# Mutations in a minibinder directed at a pentatricopeptide repeat protein

The target is a pentatricopeptide repeat-containing protein from Mesangiospermae, possibly a single domain of it: MRLQGRKPDAGLFGKLIVGLCDAGRAVEAANYLDEMVLAGIEPNRVTWSLHARINNSVLTALCAKGELDRAFRMYQSTRTRSISTEPATFHLLVESFSKTNNIEKAAHVMLDMLAERCIPEQETWDVVISGYWSKKKVRQEAEETWNQLAVS

The starting design is an 88-residue helical minibinder: MKEELKKEIKELKKEIETIIEENPEIDIDILDDLIDKVEDIADKYKGDVSKFRVILEVLREKASDGSYDYRSALFFLYIVLDELEEEE

This is the structural model for those sequences.
Amino acid sequence: MRLQGRKPDAGLFGKLIVGLCDAGRAVEAANYLDEMVLAGIEPNRVTWSLHARINNSVLTALCAKGELDRAFRMYQSTRTRSISTEPATFHLLVESFSKTNNIEKAAHVMLDMLAERCIPEQETWDVVISGYWSKKKVRQEAEETWNQLAVS
Amino acid sequence: MKEELKKEIKELKKEIETIIEENPEIDIDILDDLIDKVEDIADKYKGDVSKFRVILEVLREKASDGSYDYRSALFFLYIVLDELEEEE
């Protein structure tokens, strides 16, 4: 009778989305994750780990394809929905943003890592901190030079 | 409220910059003092700063057990202050 009209559940979406991630079809996987969220399919006590796996798989696939703007927006959505981020996913995001000079995004993710007591590797820290500090020093020096010229 | 707090944040960021640039060795007492000051600023903030309180706790704990070098912890404090300053 109405089994055809049955609404897709997280299990059905999960099989499709994770399969697309495994096949390297990151944008399609992300599109289906967006559809799952728009359909109001939310985690509960039984499905929490499945939702985490789905979201972390999409983030990983987006990073692997270089879809970093979309990866960050999906990451922020994942955080807003209180879906956990796996340590490997945190590290991948920080590395991906660092390598593409998105230091502010990398620093943002690193603060989230610390807030969950997930400790970045020292090499990752050094890259992000150095990039962040260098950016601040350049801005600072430009402002000081401008102020001195204005006085003279 | 906000202008006095922004001034406190900028002064503390400058203090951290000076310490990082002028001191080759950072010890736990310097870090502890600076974390206390950031906690005091966070306590005056009206927005939700619960994430930052956890970060400060982690920085103190992990620097104390040797997981972090203290210099890296100071850089994170600077980043925390930047984020607090932007929360307007």
């Amino acid at each position: 009778m109405r089994l055809q009209g049955r609404k897709p559940d997280a299990g059905l979406f999960g099989k499709l989305i994770v399969g697309l991630c495994d096949a390297g079809r990151a944008v399609e996987a992300a599109n289906y994750l967006d559809e799952m969220v728009l359909a109001g399919i939310e985690p509960n006590r039984v499905t929490w780990s499945l939702h985490a796996r789905i979201n972390n798989s999409v983030l990983t696939a987006l990073c692997a394809k270089g879809e970093l703007d979309r990866a960050f927006r999906m990451y922020q959505s994942t955080r807003t929905r209180s879906i956990s981020t796996e340590p490997a996913t945190f590290h991948l995001l920080v590395e991906s943003f660092s390598k593409t000079n998105n230091i502010e995004k990398a620093a943002h993710v690193m603060l989230d890592m610390l807030a969950e007591r997930c400790i970045p590797e020292q090499e990752t820290w050094d890259v992000v901190i150095s990039g962040y500090w260098s950016k601040k020093k350049v801005r600072q020096e430009a402002e000081e030079t401008w102020n001195q010229l204005a006085v003279s | 409220m906000k202008e006095e707090l922004k001034k406190e944040i900028k002064e503390l960021k400058k203090e951290i910059e000076t310490i990082i640039e002028e001191n080759p060795e950072i010890d736990i007492d310097i870090l502890d003092d600076l974390i206390d000051k950031v906690e005091d600023i966070a306590d005056k903030y009206k927005g939700d700063v619960s994430k930052f309180r956890v970060i400060l706790e982690v920085l103190r704990e992990k620097a104390s057990d040797g997981s972090y070098d203290y210099r890296s912890a100071l850089f994170f404090l600077y980043i925390v202050l930047d984020e607090l300053e932007e929360e307007e």

The site is a mostly helical target surface where Leu111, Leu114, Ile119, Trp125, Ile129 and Trp133 offer nonpolar contacts, bordered by the charged Asp112, Arg117 and Lys136. The binder covers it with helices 3 and 4, the loop between them and part of helix 1.

All structures and binding outcomes here come from prediction, and none has been measured. Each mutant is compared with the parent sequence, meaning the best design up to that point.

## 1. Position 83

Binding-wise, the Glu83 to Lys mutant is predicted to be essentially unchanged. This helix 4 residue still touches target Leu111 and gains a salt bridge to target Glu104. However, binder Glu86 now lies near that same negative charge and binder Ile79 loses Leu111, which may offset the gain. The parent sequence stays.

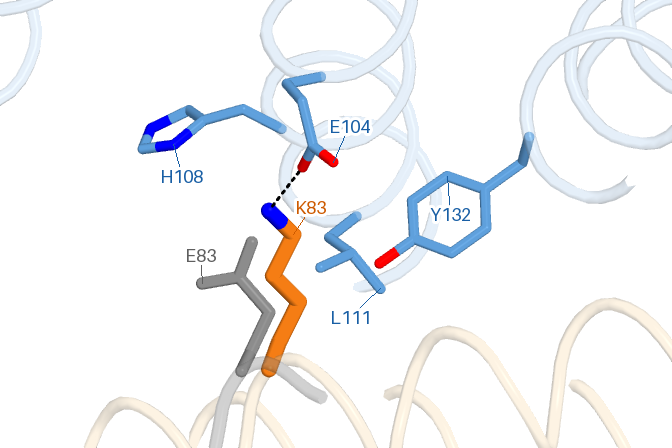
Glu83 to Lys near target Glu104, His108 and Leu111, with the old side chain gray, the new one orange and target residues blue. In every panel, a dashed line is a polar contact in that particular model; the text goes by what most predictions agree on, which may be fewer bonds.

## 2. Position 68

What Tyr68 to Phe produces is tighter predicted binding. Both rings pack from the binder's loop against target Leu114, Ile119 and Trp125, so the contacts alone do not explain the gain. Removing the hydroxyl may spare the cost of placing a polar group on a greasy patch. Phe68 joins the parent sequence.

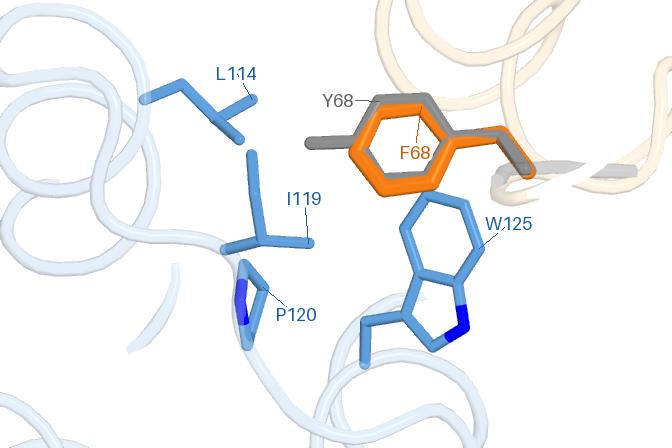
Tyr68 to Phe beside target Leu114, Ile119 and Trp125.

## 3. Positions 57 and 78

For binding to the target, Glu57 to Trp with Tyr78 to Glu is computed to be detrimental. In helix 3, Trp57 replaces a salt bridge to target Arg117 with packing. In helix 4, Glu78 keeps target Trp133 and pairs with target Lys136, while binder Glu17 loses its bridge to that lysine. The mutations cannot be judged separately, and neither is kept.

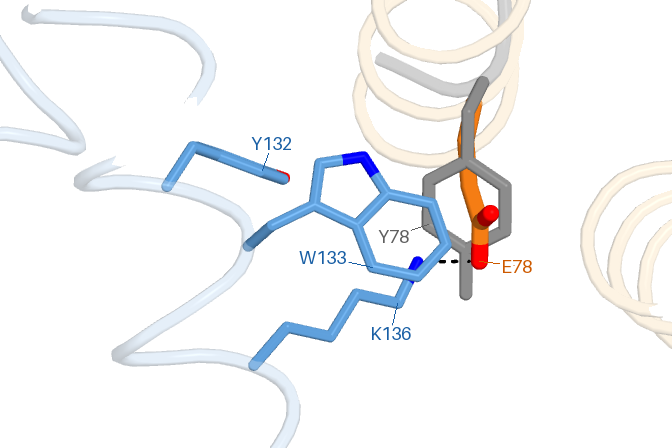
Tyr78 to Glu beside target Tyr132, Trp133 and Lys136.

## 4. Positions 20 and 55

With Ile20 to Ser and Ile55 to Met, modelled binding deteriorates sharply. The small, polar Ser20 in helix 1 gives up target Trp133. Met55 in helix 3 retains target Leu111 and Ala115 but loses Leu114, and binder Lys51 loses Leu111 and its salt bridge to target Asp112. Thinner packing at two separate places is a plausible cause. Both are discarded.

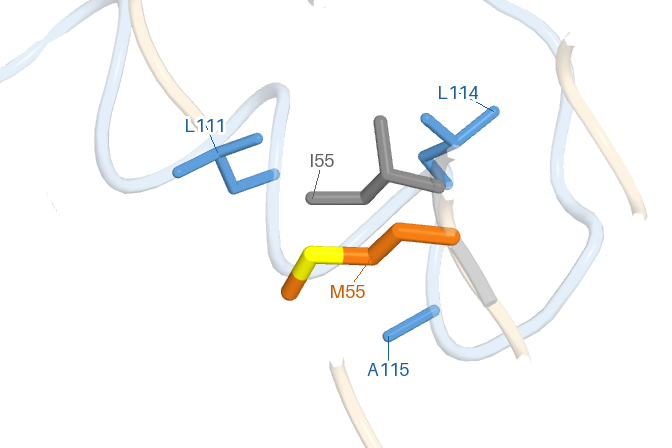
Ile55 to Met beside target Leu111, Leu114 and Ala115.

## 5. Position 76

The Phe76 to Met mutant is expected to bind about as well as the parent sequence. From helix 4, methionine keeps target Met110, Leu114 and Trp125 and exchanges Ile129 for Leu111. A flexible nonpolar chain apparently substitutes for the ring, but Phe76 stays.

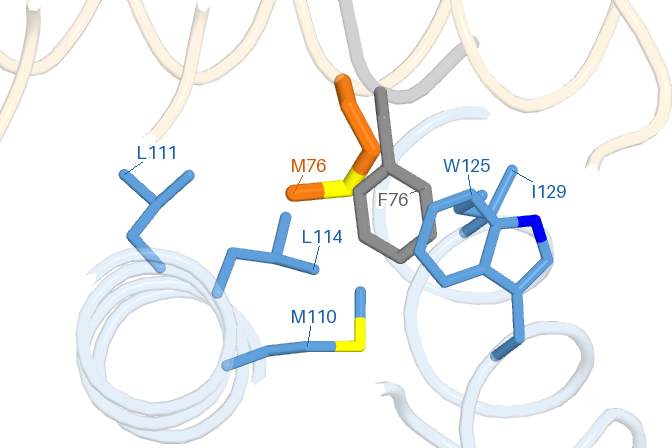
Phe76 to Met among target Met110, Leu111, Leu114, Trp125 and Ile129.

## 6. Positions 17 and 83

Glu17 to Arg with Glu83 to Leu produces weaker predicted binding. Arg17 in helix 1 keeps target Trp133 and hydrogen-bonds to Gln140, but gives up the salt bridge to target Lys136, which binder Asp82 takes over. Leu83 touches target Leu111 as glutamate did. Losing two acids may matter, although their shares are unknown. Neither mutation is retained.

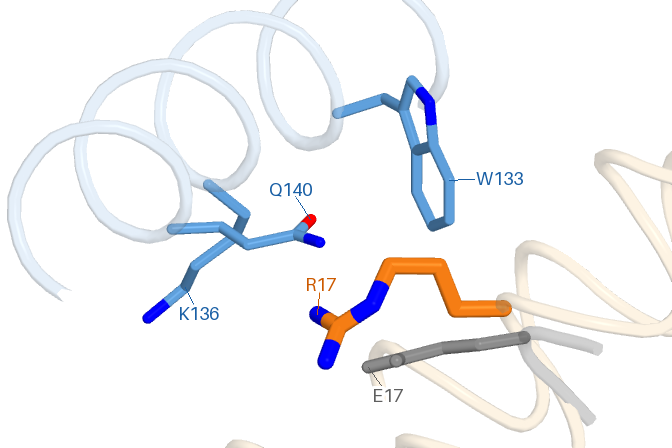
Glu17 to Arg near target Trp133, Lys136 and Gln140.

## 7. Positions 68 and 78

For binding, Phe68 to Leu with Tyr78 to Ser is predicted to be neutral. Leu68 keeps only Trp125 of its three target partners. Ser78 loses target Trp133 but still hydrogen-bonds to Lys136, which also gains a salt bridge from binder Asp82. The contacts do not readily explain why so much lost packing is tolerated. The parent sequence stands.

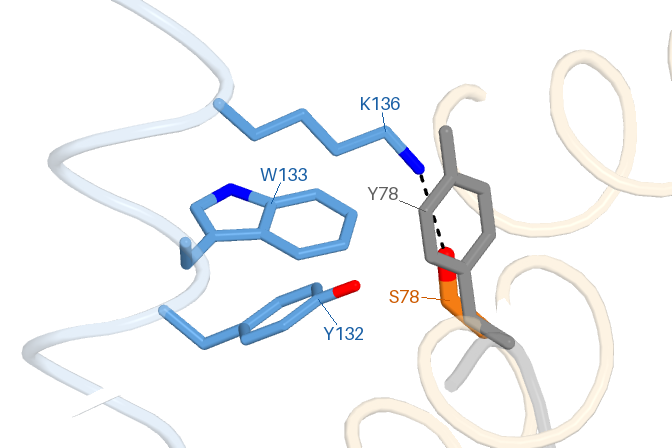
Tyr78 to Ser near target Tyr132, Trp133 and Lys136.

## 8. Position 68

With Phe68 to Trp, computed binding remains much the same. The larger ring meets the same target residues, Leu114, Ile119 and Trp125, while binder Lys51 loses some packing. The patch seems to accommodate extra bulk without rewarding it, and Phe68 is kept.

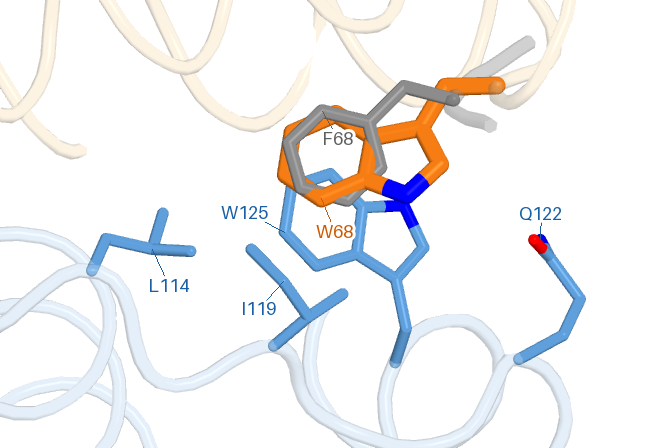
Phe68 to Trp beside target Leu114, Ile119, Gln122 and Trp125.

## 9. Positions 51 and 79

Binding-wise, the mutant combining Lys51 to Arg and Ile79 to Tyr is predicted to be impaired. Arg51 in helix 3 preserves the salt bridge to target Asp112 but no longer packs against it or Leu111. Tyr79 in helix 4 adds target Ala107 and His108 to Leu111 and Tyr132. Its rigid ring may fit poorly, or the lost packing may be responsible. Both are dropped.

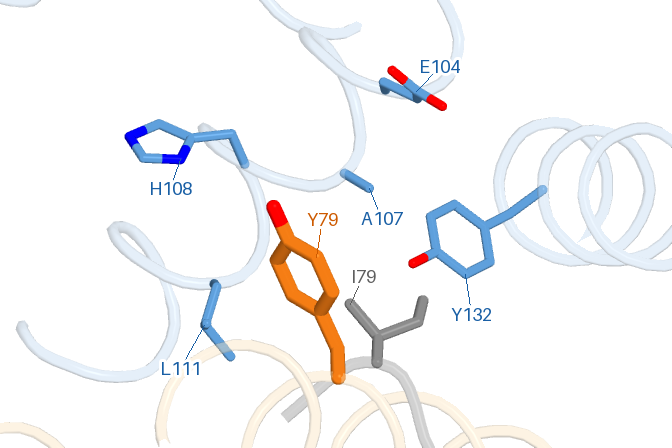
Ile79 to Tyr among target Ala107, His108, Leu111 and Tyr132.

## 10. Position 57

Glu57 to Lys leaves predicted binding largely unaltered. The salt bridge to target Arg117 gives way to two neighboring positive charges, while binder Ser72 and Glu83 gain hydrogen bonds to target Trp125 and His108, respectively. The bridge appears dispensable, perhaps because binder Glu61 also pairs with Arg117. Glu57 remains.

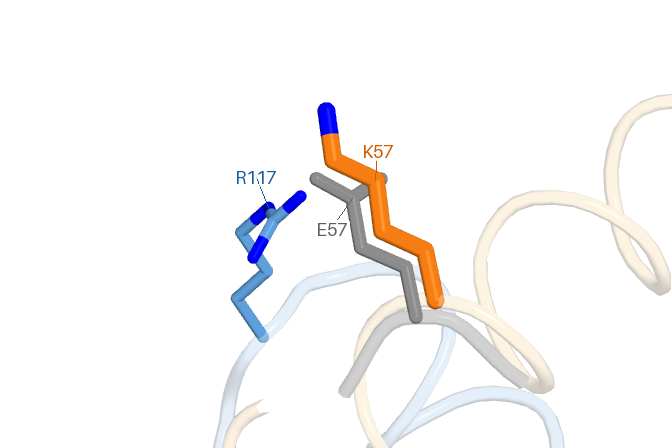
Glu57 to Lys beside target Arg117.

## 11. Positions 59 and 78

For binding to the target, Leu59 to Phe with Tyr78 to Asn is modelled as detrimental. Leu59 in helix 3 only grazes target Leu114, whereas Phe59 reaches Trp125, and binder Phe68 loses target Ile119. Asn78 loses target Lys136 and scarcely meets Trp133. Crowding near the loop or the lost Lys136 hydrogen bond could be the cause. Neither mutation is kept.

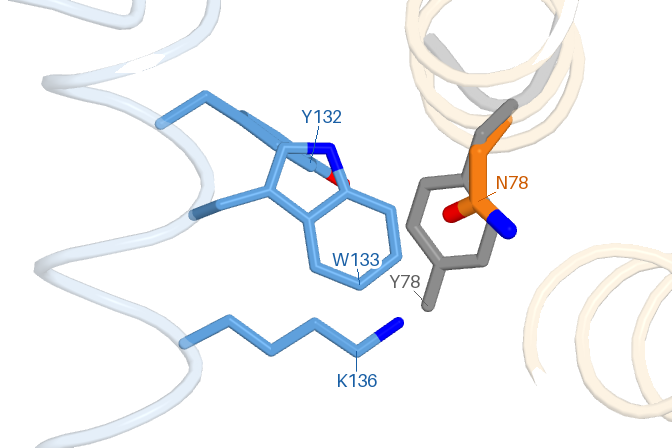
Tyr78 to Asn near target Tyr132, Trp133 and Lys136.

## 12. Positions 57 and 68

With Glu57 to Tyr and Phe68 to Trp, predicted binding deteriorates. Tyr57 lies against target Arg117 without a salt bridge, binder Val58 loses that arginine, and binder Glu17 loses target Lys136. Trp68 keeps the usual partners and is neutral alone, which points to Tyr57 or to the combination. The parent sequence is unchanged.

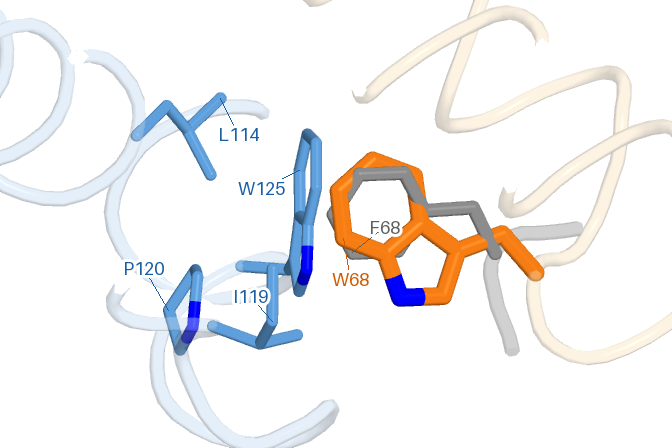
Phe68 to Trp beside target Leu114, Ile119, Pro120 and Trp125.

## 13. Positions 57 and 75

The mutant carrying Glu57 to Asn and Phe75 to Trp is expected to bind less well. Asn57 makes no stable target contact. Trp75 in helix 4 still meets target Ile129 and Trp133, but binder Ile20 loses Trp133. Since Lys57 also lacks the salt bridge and is tolerated, the bulkier ring is a reasonable but unproven suspect. Both are set aside.

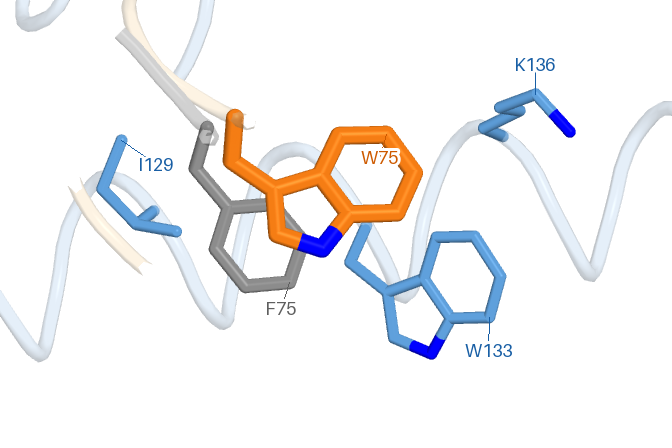
Phe75 to Trp beside target Ile129, Trp133 and Lys136.

## 14. Positions 28 and 79

What Ile28 to Gln with Ile79 to Met produces is tighter computed binding. Position 28 in helix 2 has no lasting target contact with either residue. Met79 keeps target Leu111 and Tyr132 and adds Met110 and Ile129, while binder Ser72 and Glu83 gain hydrogen bonds to target Trp125 and His108. The unbranched methionine may fill this nonpolar surface better, though a contribution from Gln28 cannot be excluded. Both enter the parent sequence.

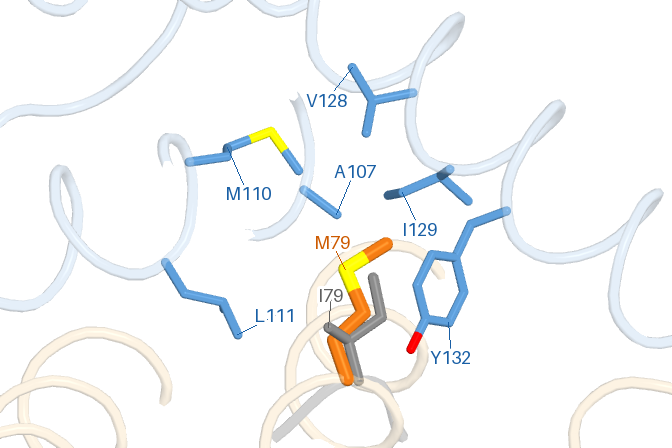
Ile79 to Met among target Met110, Leu111, Ile129 and Tyr132.

## 15. Position 21

For binding, Glu21 to Asp is predicted to be neutral. In helix 1, the shorter acid forms a salt bridge to target Lys137 that the parent sequence lacks. Such peripheral pairs compete with water and may add little. Glu21 stays.

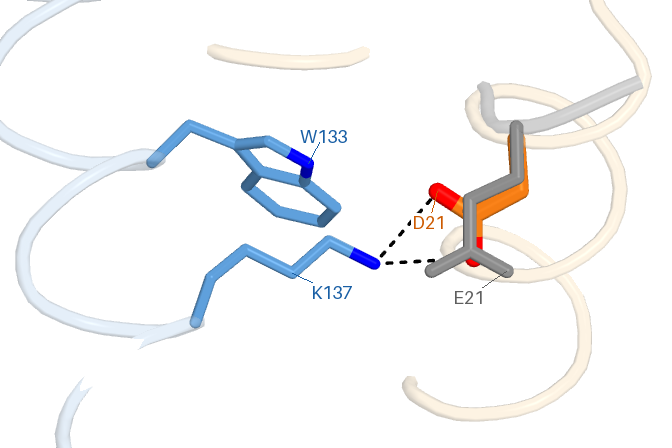
Glu21 to Asp near target Trp133 and Lys137.

## 16. Position 55

With Ile55 to Val, modelled binding persists roughly unchanged. Valine is one carbon smaller but keeps the branched shape and the contacts with target Leu111, Leu114 and Ala115. Binder Val80 gains target Leu111 as binder Phe76 loses target Ile129. Ile55 is retained.

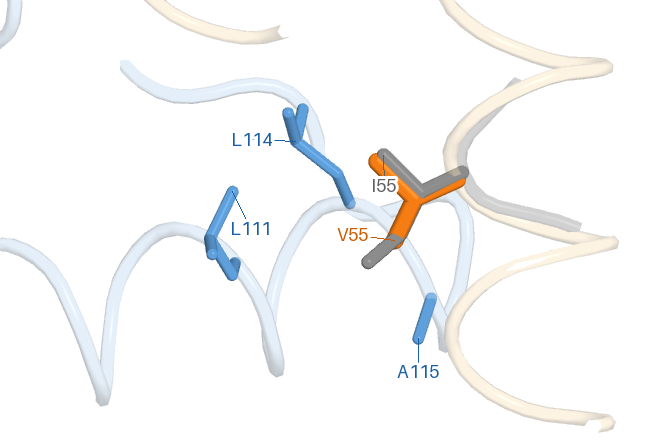
Ile55 to Val beside target Leu111, Leu114 and Ala115.

## 17. Position 2

Binding-wise, the Lys2 to Ser mutant is predicted to be about the same. The residue lies at the start of helix 1 and engages the target in neither form. The mutation is not kept.

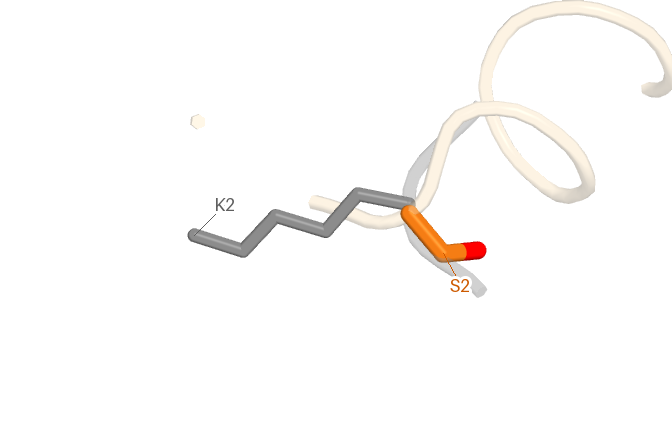
Lys2 to Ser, with no target residue close enough to be drawn.

## 18. Position 54

Val54 to Thr produces no clear change in expected binding. Threonine resembles valine in shape and rests on the same target residues, Ala115 and Arg117. This edge of helix 3 seems to tolerate a hydroxyl, but Val54 remains.

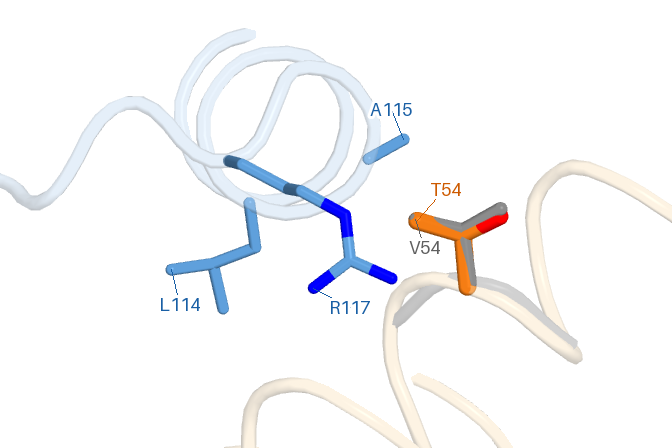
Val54 to Thr near target Leu114, Ala115 and Arg117.

## 19. Positions 54 and 75

For binding to the target, Val54 to Thr with Phe75 to Ile is computed to be neutral. Thr54 behaves as it does alone, and Ile75 keeps target Ile129 and Trp133, suggesting that a ring is not required there. Nearby, binder Phe76 and Met79 gain packing, while Phe68 loses target Leu114 and Ser72 loses its hydrogen bond. Neither mutation is adopted.

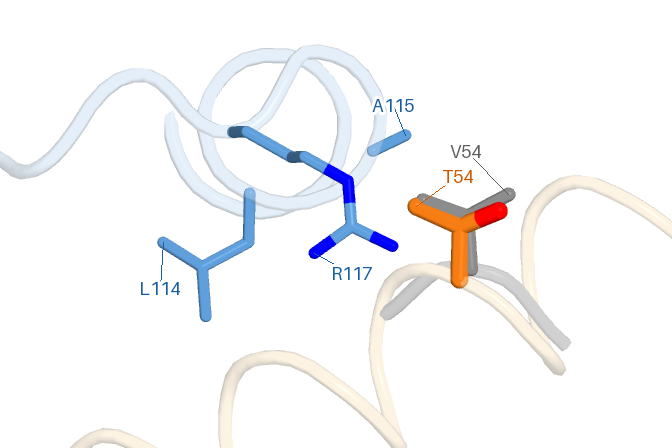
Val54 to Thr, from the double mutant, near target Leu114, Ala115 and Arg117.

## The resulting design

The best design is mutant 14, which differs from the start by Ile28 to Gln, Tyr68 to Phe and Ile79 to Met. It is predicted to bind far better than the starting design, with a confidently modelled interface.

Its sequence is: MKEELKKEIKELKKEIETIIEENPEIDQDILDDLIDKVEDIADKYKGDVSKFRVILEVLREKASDGSFDYRSALFFLYMVLDELEEEE

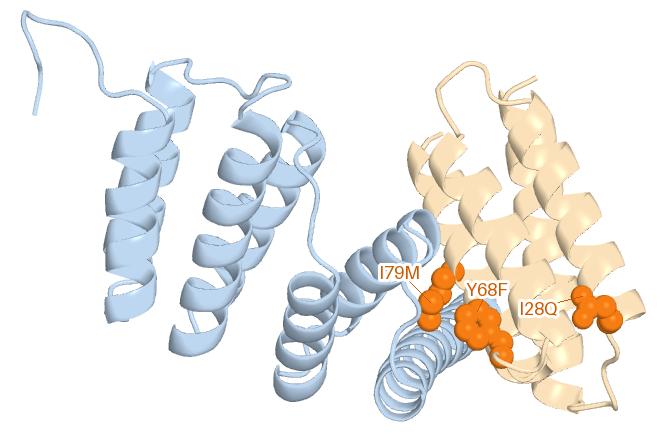
The final complex, with the target pale blue, the binder pale orange and side chains that differ from the start as orange spheres.

## What the target wants from a binder

The predictions favor a continuous nonpolar face, formed by binder positions 55, 68, 75, 76 and 79, over the target surface from Met110 to Trp133. Position 68 does better with Phe than Tyr and tolerates Trp. Position 55 accepts branched Ile or Val, position 75 Phe or Ile, and position 76 Phe or Met. Flexible Met is favored at 79, although it appears only together with Gln28. Binder Ile20 extends the face onto target Trp133.

Around the edge, the modelled interface pairs binder Lys51 with target Asp112, binder Glu57 and Glu61 with target Arg117, and binder Asp82 with target Lys136. Adding a peripheral salt bridge from position 21 or 83 brings no predicted gain.

The combination most clearly to avoid is Ser20 with Met55. The predictions also disfavor mutants with an aromatic residue at 57 or 59, Trp at 75, Tyr at 79 or Arg at 17, though each of these is seen only alongside a second mutation.